# Reading an antibody interface on a PadR regulator, one edit at a time

The starting design is an antibody Fv that sits across helices, strands and loops of a PadR family transcriptional regulator from Holdemania. Every structure and outcome here is a computational prediction, and none comes from an assay.

Target: MNYDKGLIAGSSALLVLSLLKEQERYGYELIKTLKDRSNDAFDFKEGTLYPILHKMENEGWIRSENKTVNGRTRRYYAITARGVKQLEVQQEQWSHFSSAVNQVLSFQGSGS

Starting design: VH: QVQLQESGPGLVKPSQTLSLTCSFSGFSMSTGGIVVGWIRQPSGKGLEWLAYISSDDDIKYNPSLKSRLTISKDTSKNQVSLKITSVTAADTAVYFCARRNHYFFAYWGQGTLVTVSS VL: DIQMTQSTSSLSASVGDRVTITCRASQRVDDYLAWYQQKPGKAVKLLIYYAEFLQSGVPSRFSGSGSGTDYTLTISSLQQEDFATYFCQQAKSLPYTFGQGTKLEIK

Backbone model:
Amino acid sequence: MNYDKGLIAGSSALLVLSLLKEQERYGYELIKTLKDRSNDAFDFKEGTLYPILHKMENEGWIRSENKTVNGRTRRYYAITARGVKQLEVQQEQWSHFSSAVNQVLSFQGSGS
Amino acid sequence: QVQLQESGPGLVKPSQTLSLTCSFSGFSMSTGGIVVGWIRQPSGKGLEWLAYISSDDDIKYNPSLKSRLTISKDTSKNQVSLKITSVTAADTAVYFCARRNHYFFAYWGQGTLVTVSS
Amino acid sequence: DIQMTQSTSSLSASVGDRVTITCRASQRVDDYLAWYQQKPGKAVKLLIYYAEFLQSGVPSRFSGSGSGTDYTLTISSLQQEDFATYFCQQAKSLPYTFGQGTKLEIK
Repeated sequence: MNYDKGLIAGSSALLVLSLLKEQERYGYELIKTLKDRSNDAFDFKEGTLYPILHKMENEGWIRSENKTVNGRTRRYYAITARGVKQLEVQQEQWSHFSSAVNQVLSFQGSGS
Repeated sequence: QVQLQESGPGLVKPSQTLSLTCSFSGFSMSTGGIVVGWIRQPSGKGLEWLAYISSDDDIKYNPSLKSRLTISKDTSKNQVSLKITSVTAADTAVYFCARRNHYFFAYWGQGTLVTVSS
Repeated sequence: DIQMTQSTSSLSASVGDRVTITCRASQRVDDYLAWYQQKPGKAVKLLIYYAEFLQSGVPSRFSGSGSGTDYTLTISSLQQEDFATYFCQQAKSLPYTFGQGTKLEIK
């Protein structure tokens, strides 16, 4: 079963910003954490997640840095002040969107 | 619940090495991207950042003390340690360990007083 | 090194007052600034990060503002538990540096 890519794309920035608000993270850790916390519902592959991160960096919401320790190089991501503001915007949008969807799905105006 | 607690010798004689241990719970250094640092405060004075270490062994020291400082971690014990060599009365302070979040220290221990005296 | 200056070392205020504490950096810190609260015998508490954002669990009466080199912490209606020492800290460059503190006392 493949997830709807439109639904995944619409929520991915919200999810990434939320995790980076908790702490700075390496890219591999974002993939693992999204999978672990969603009980495998969000199983992003590198080819899916890293283009999203690149776009978010271009928007100024996150920044990245390569770190090399003991011969290993990893890309490290941190939320910016702009990213914290964007997270608040996207949380509000998600709250309103999900509420509106649920109102349509649960509408009890039947009988007409 | 993130918690940190410092332990130290209380009293150290001049020229000796000061050893401090930070024991923490609610997170692990086996997770990437975790950063724990040390800050000190001499009596009635401001805070001075000393060092940090990350779970991936990214280490930084305050340049003013760099030659005297060694920071290390023990992941299996959930501990971070700091050594300061050749102490003087100027090293008398309350020493804090803290976890860094977004370049800022989000969770602190209660601090431990170390007095350098003959 | 970037020096952080809190021009006021002590303030007296009453419960209910609006209190403003200022912090100036010797160089631009561009919102890489935090505010901390310290009470005797207790762990230091992060209040504000990135100059304006409340840390989780911090009451909304605290707010931060400023840009460039000049920053303020505001307590909109002072409570009994807010009497403490307040520090700013820059994270623009290493070494991290703190202001010398502003002690907020009961009038």

Numbering runs sequentially along each chain, without a standard antibody scheme.

The heavy chain's third binding loop, CDR-H3, lies along the target's Leu20 to Glu24 and reaches its Arg63, while CDR-H2 meets target Tyr26, Lys67 and Arg74. The light chain also contacts Arg63 and covers the target helix carrying Ala81, Val84 and Lys85. Each candidate makes one edit to the parent, the best design so far.

## Heavy-chain loops against the target's strands

What is the expected effect of changing heavy Tyr103 to Leu? Predicted binding falls sharply, and the parent stays. The tyrosine hydrogen-bonds to target Arg63 and rests against both it and Ala78. Losing those contacts may matter, but the leucine candidate has no reliable pose to inspect.

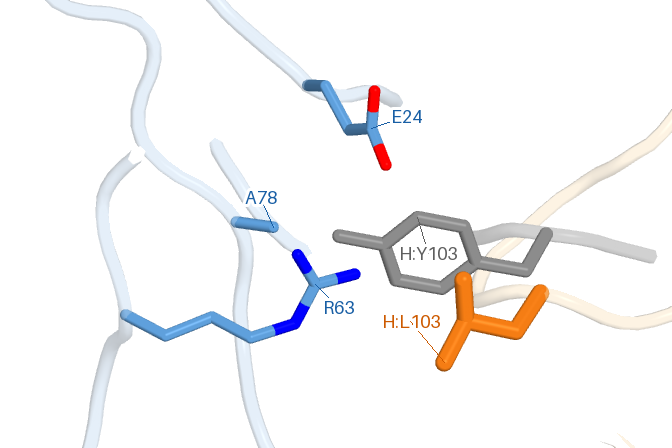
Heavy Tyr103 to Leu, with the old side chain in gray, the new one in orange, and target Glu24, Arg63 and Ala78 in blue. Here and below, any dashes link polar atoms that lie close in one sampled model; the description keeps to bonds found in a majority of the models.

Would heavy Asp58 to Tyr make a stronger or a weaker binder? Stronger, by prediction, and this candidate becomes the parent. Aspartate forms a salt bridge with target Lys67, whereas tyrosine lies against both Lys67 and Val69. Covering the valine and the lysine's hydrocarbon stem seems worth more than the charge pair, even though heavy Arg100 now sits near that positive lysine.

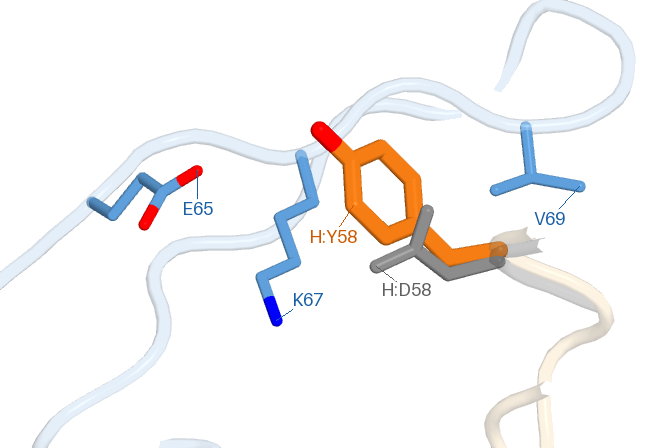
Heavy Asp58 to Tyr, beside target Glu65, Lys67 and Val69.

Imagine heavy Tyr103 to Leu on this new parent. How would affinity compare? It is predicted to be lower, so the edit is dropped. Here the tyrosine only brushes target Glu24, Arg63 and Ala78, and leucine keeps just the faint touch on Glu24. Such light contacts do little to explain the loss.

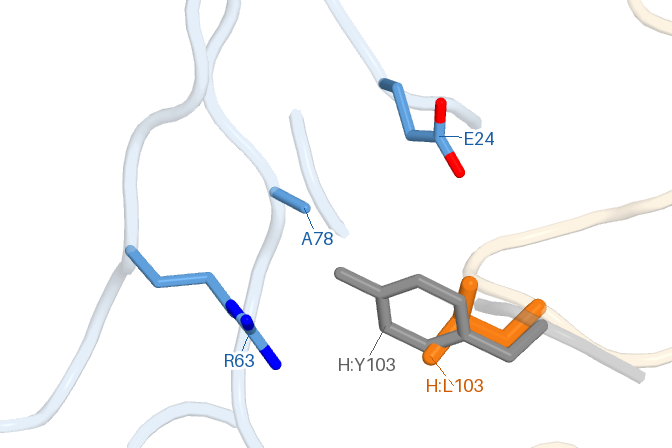
Heavy Tyr103 to Leu, near target Glu24, Arg63 and Ala78.

What should heavy Tyr103 to Asn do to binding? Little change is expected, and the parent stays. Asparagine merely grazes target Arg63, and light Tyr32 loses its hydrogen bond to that arginine. Meanwhile, heavy Asp56 gains one to target Tyr76, which may compensate.

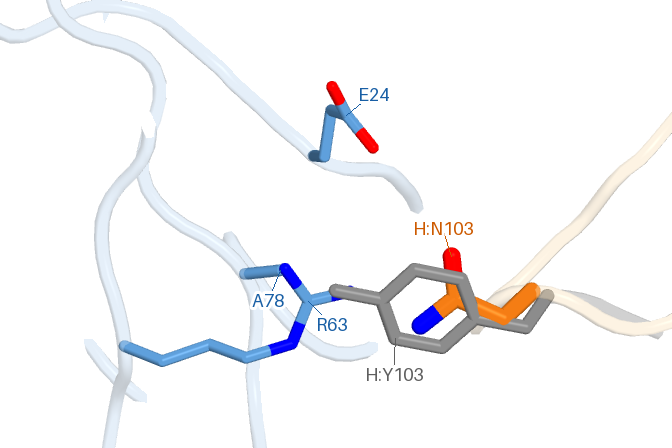
Heavy Tyr103 to Asn, with target Glu24, Arg63 and Ala78.

## The helix under the light chain, and heavy-chain contacts across the site

Is a candidate with light Phe53 to Ser stronger or weaker? Far weaker, the prediction says, so phenylalanine stays. Its ring covers target Ala81, Val84 and Lys85, a surface that small, polar serine probably cannot bury. The candidate cannot be placed on the target with confidence.

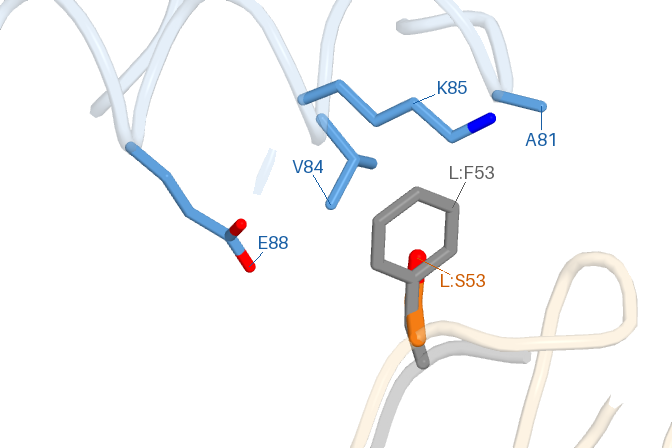
Light Phe53 to Ser, facing target Ala81, Val84, Lys85 and Glu88.

Suppose the edit is light Phe53 to Trp. Where does affinity land? Far below the parent's in the model, and the edit is set aside. No dependable pose replaces phenylalanine's fit on the helix. Being aromatic is apparently not enough, and the double ring may be too bulky.

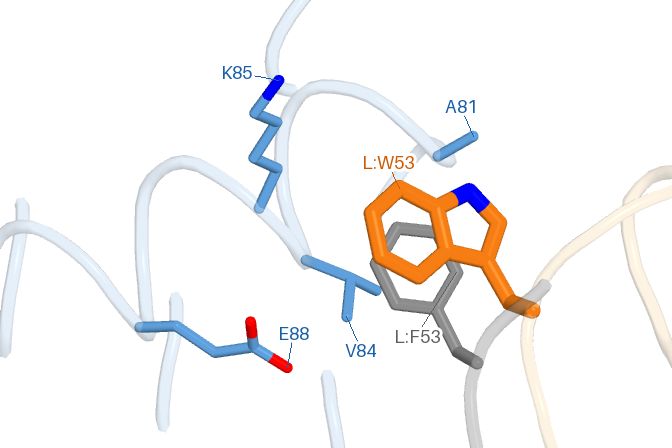
Light Phe53 to Trp, facing target Ala81, Val84, Lys85 and Glu88.

How is heavy Asp56 to Met expected to affect binding? A large loss is predicted, so aspartate stays. In the parent it nestles against target Tyr26 and hydrogen-bonds to it. Methionine is longer and a poor hydrogen-bond partner, a plausible cause, though its pose is too uncertain to tell.

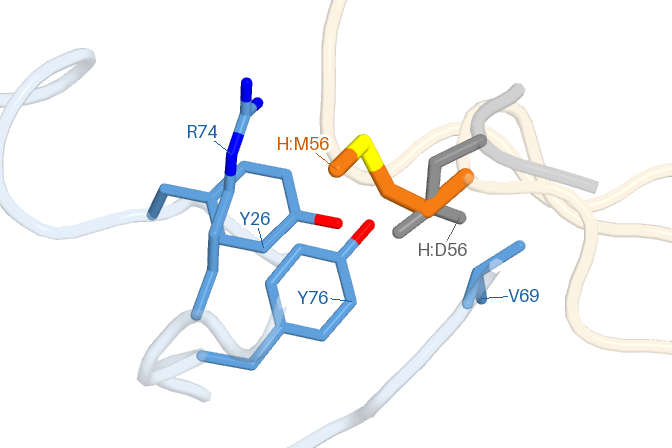
Heavy Asp56 to Met, laid onto the parent's pose, with target Tyr26, Val69, Arg74 and Tyr76.

Would light Phe53 to Pro strengthen or weaken binding? Computed binding is much weaker, with no trustworthy pose, and the parent stands. Proline removes the ring from target Ala81, Val84 and Lys85 and constrains the backbone. Together with serine and tryptophan, it suggests that this patch suits phenylalanine's particular size and shape.

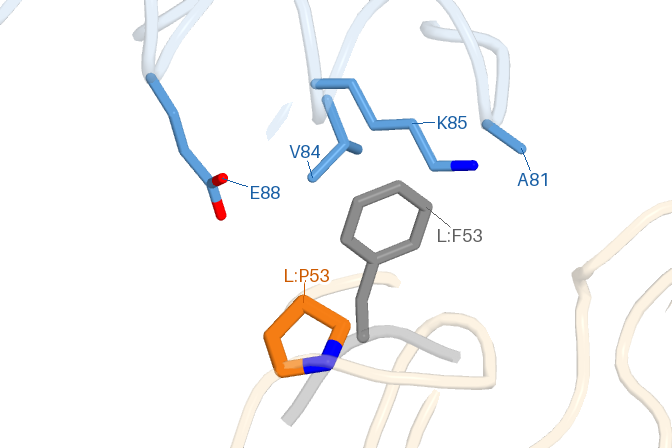
Light Phe53 to Pro, facing target Ala81, Val84, Lys85 and Glu88.

Picture a candidate differing only by heavy Tyr103 to Phe. How does its affinity compare? It is modelled as roughly unchanged, and the parent stays. Phenylalanine settles against target Arg63 and Ala78, which tyrosine only skims in this parent. The hydroxyl seems to add little here.

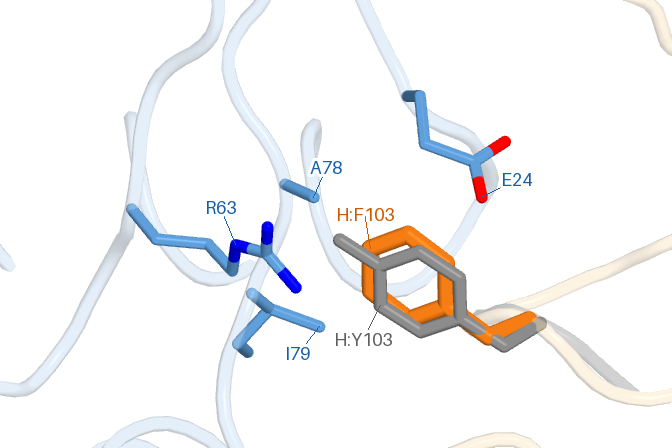
Heavy Tyr103 to Phe, among target Glu24, Arg63, Ala78 and Ile79.

What effect should light Glu52 to Arg have? It is expected to diminish binding greatly, so glutamate is kept. The parent has a salt bridge from this position to target Lys85. Arginine would turn that attraction into repulsion, a likely reason why no convincing pose emerges.

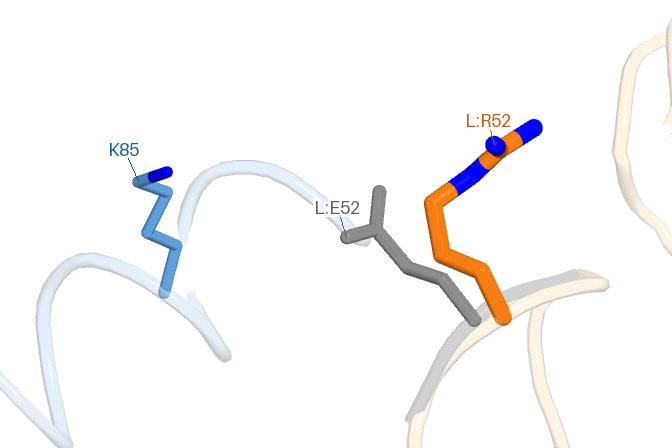
Light Glu52 to Arg, opposite target Lys85.

## Heavy-chain loops around the target's Glu24

Does heavy Gly33 to Arg give a stronger or a weaker candidate? Neither, by prediction, and the parent stays. Glycine's backbone hydrogen bond to target Tyr76 gives way to packing against Glu24, Tyr26 and Tyr76, plus a salt bridge to Glu24. However, heavy Gly32 loses its bond to target Gln23, and the new arginine replaces heavy Arg100 as the positive charge near target Lys67. Gains and costs appear to cancel.

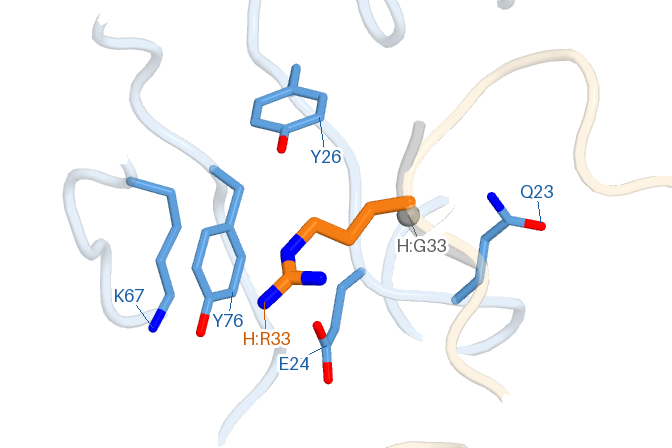
Heavy Gly33 to Arg, with target Gln23, Glu24, Tyr26, Lys67 and Tyr76.

Imagine changing only heavy His102 to Asn. What happens to affinity? Predicted affinity rises, and this becomes the parent. Histidine hydrogen-bonds to the backbone of target Lys21 and leans on Lys21 and Ile79. Asparagine bonds to the backbone of target Leu20 instead. A compact amide may fit this backbone better, though the contacts alone do not explain the gain.

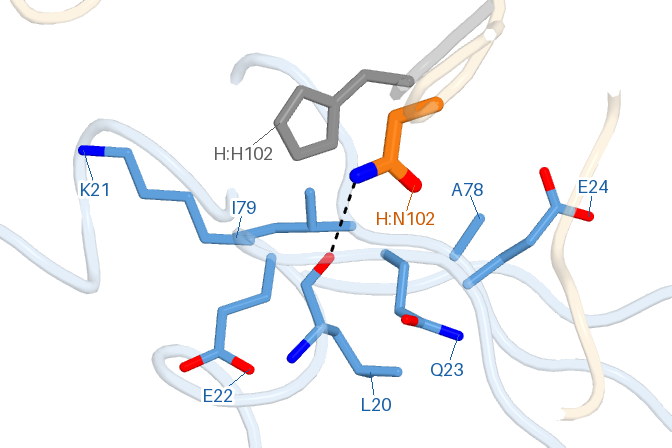
Heavy His102 to Asn, beside target Leu20 through Glu24, Ala78 and Ile79.

What is the expected effect of heavy Asn101 to Ile? It is expected to enhance binding, and the edit is carried forward. Asparagine's hydrogen bond to the backbone of target Glu22 disappears, leaving isoleucine in glancing contact with Lys21 through Glu24. The contacts offer no clear reason for the improvement.

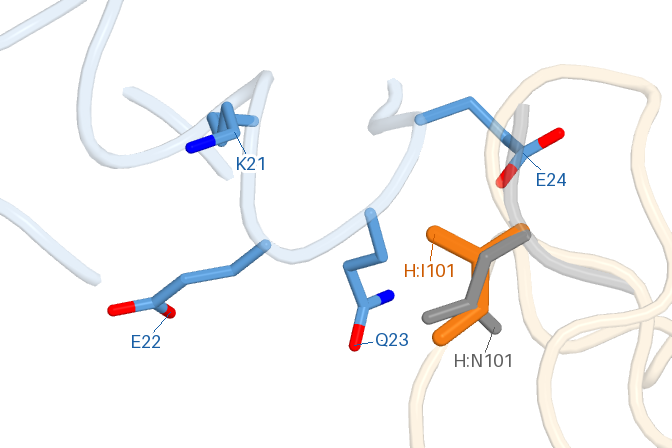
Heavy Asn101 to Ile, alongside target Lys21, Glu22, Gln23 and Glu24.

## Around the target's Arg63, Lys67 and Glu29

On this parent, would heavy Tyr103 to Phe bind more strongly or more weakly? The two are predicted to be about equivalent, so tyrosine stays. It now hydrogen-bonds to target Arg63 and rests against Arg63 and Ala78. Phenylalanine retains only the Ala78 contact, and heavy Arg99 loses its bond to target Gln23, all at little apparent cost.

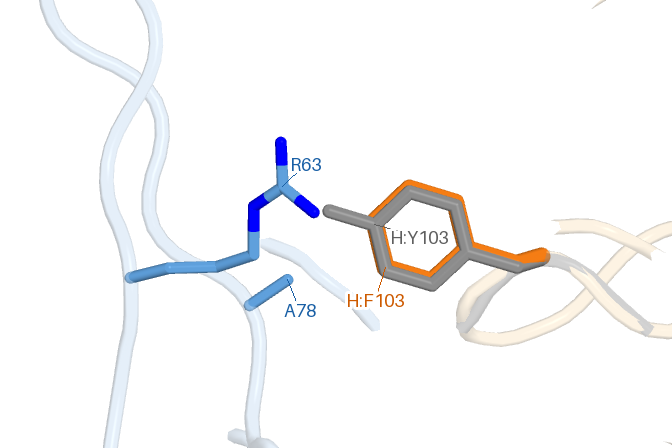
Heavy Tyr103 to Phe, next to target Arg63 and Ala78.

Consider a version with heavy Tyr58 to Gly. How would affinity compare? It is computed to be lower, and tyrosine is retained. Glycine makes no lasting contact where the ring covered target Lys67 and Val69. Although light Tyr50 gains contact with target Val84, the result supports the idea that the ring's packing matters.

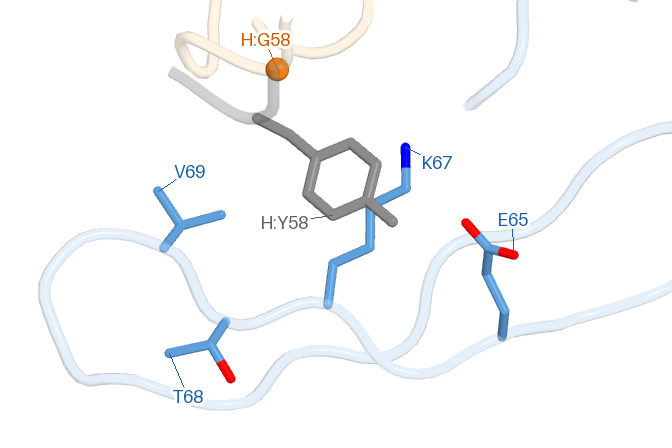
Heavy Tyr58 to Gly, with target Glu65, Lys67, Thr68 and Val69.

What should heavy Gly32 to Ser do? Essentially no effect on binding is expected, and the parent stays. Glycine's backbone hydrogen-bonds to target Gln23 and Glu29. Serine keeps the first bond and reaches Glu29 with its side chain. Elsewhere, heavy Asn102 gains a bond to the backbone of target Glu24 while heavy Arg99 loses its bond to Gln23, seemingly an even trade.

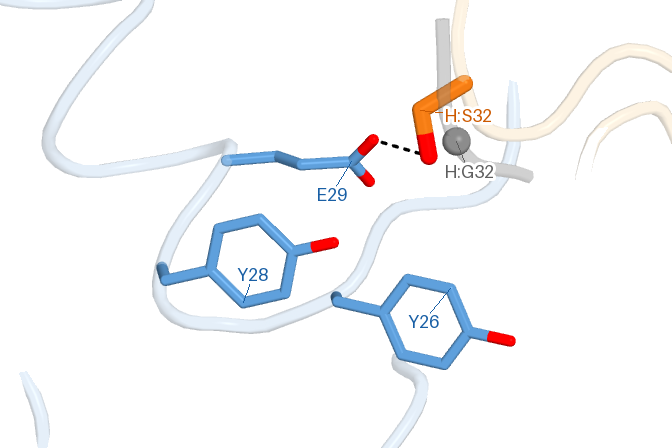
Heavy Gly32 to Ser, near target Tyr26, Tyr28 and Glu29.

Would light Tyr32 to Phe be a stronger or a weaker candidate? Weaker in the model, so the edit is not kept. The ring lies against target Arg63 but lacks the hydroxyl that hydrogen-bonded to it. Bonds from heavy Arg99 to target Gln23 and from heavy Asn102's backbone to target Glu24 also vanish, so the hydroxyl may help steady the wider interface.

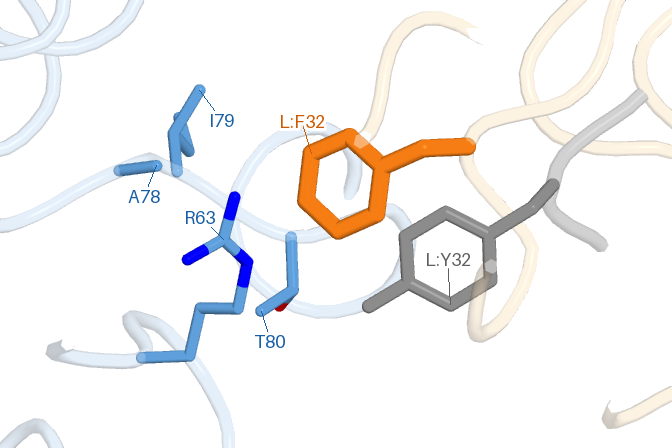
Light Tyr32 to Phe, with target Arg63, Ala78, Ile79 and Thr80.

Imagine the parent with heavy Tyr103 to Arg. How does affinity compare? Predicted affinity is lower, and the parent stays. Tyrosine's hydrogen bond to target Arg63 and its packing there and on Ala78 are lost. In their place, two positive side chains sit close together and probably repel.

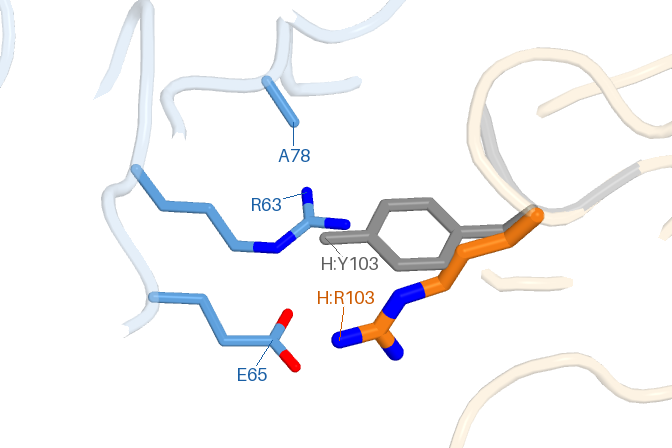
Heavy Tyr103 to Arg, beside target Arg63, Glu65 and Ala78.

## The whole interface

The best design in the series carries three heavy-chain edits: Asp58 to Tyr, His102 to Asn and Asn101 to Ile. It is predicted to bind far better than the start, and its interface is modelled with confidence.

Final design: VH: QVQLQESGPGLVKPSQTLSLTCSFSGFSMSTGGIVVGWIRQPSGKGLEWLAYISSDDYIKYNPSLKSRLTISKDTSKNQVSLKITSVTAADTAVYFCARRINYFFAYWGQGTLVTVSS VL: DIQMTQSTSSLSASVGDRVTITCRASQRVDDYLAWYQQKPGKAVKLLIYYAEFLQSGVPSRFSGSGSGTDYTLTISSLQQEDFATYFCQQAKSLPYTFGQGTKLEIK

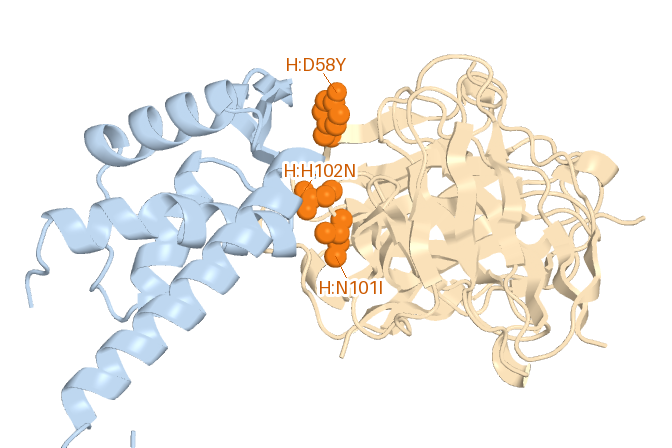
The final complex, with the target in pale blue, the binder in pale orange and side chains that differ from the start as orange spheres.

On the light chain, the predictions favor phenylalanine at 53 against the target helix, a negative charge at 52 opposite target Lys85, and tyrosine at 32 offering its hydroxyl to target Arg63. On the heavy chain, they favor a short hydrogen-bonding aspartate at 56 beside target Tyr26, and a tyrosine ring at 58 over target Lys67 and Val69. In CDR-H3 they prefer asparagine at 102, bonding to the target's backbone, and isoleucine at 101, for reasons the contacts leave open.

There is some latitude. Heavy 103 accepts phenylalanine or asparagine in place of tyrosine, heavy 32 accepts serine and heavy 33 accepts arginine, though none improves predicted binding.

The predictions argue against serine, proline or tryptophan at light 53 and against removing the hydroxyl at light 32. On the heavy chain they disfavor methionine at 56, glycine at 58 and leucine at 103. They also favor keeping arginine away from light 52 and heavy 103, where it would face the target's own positive charges.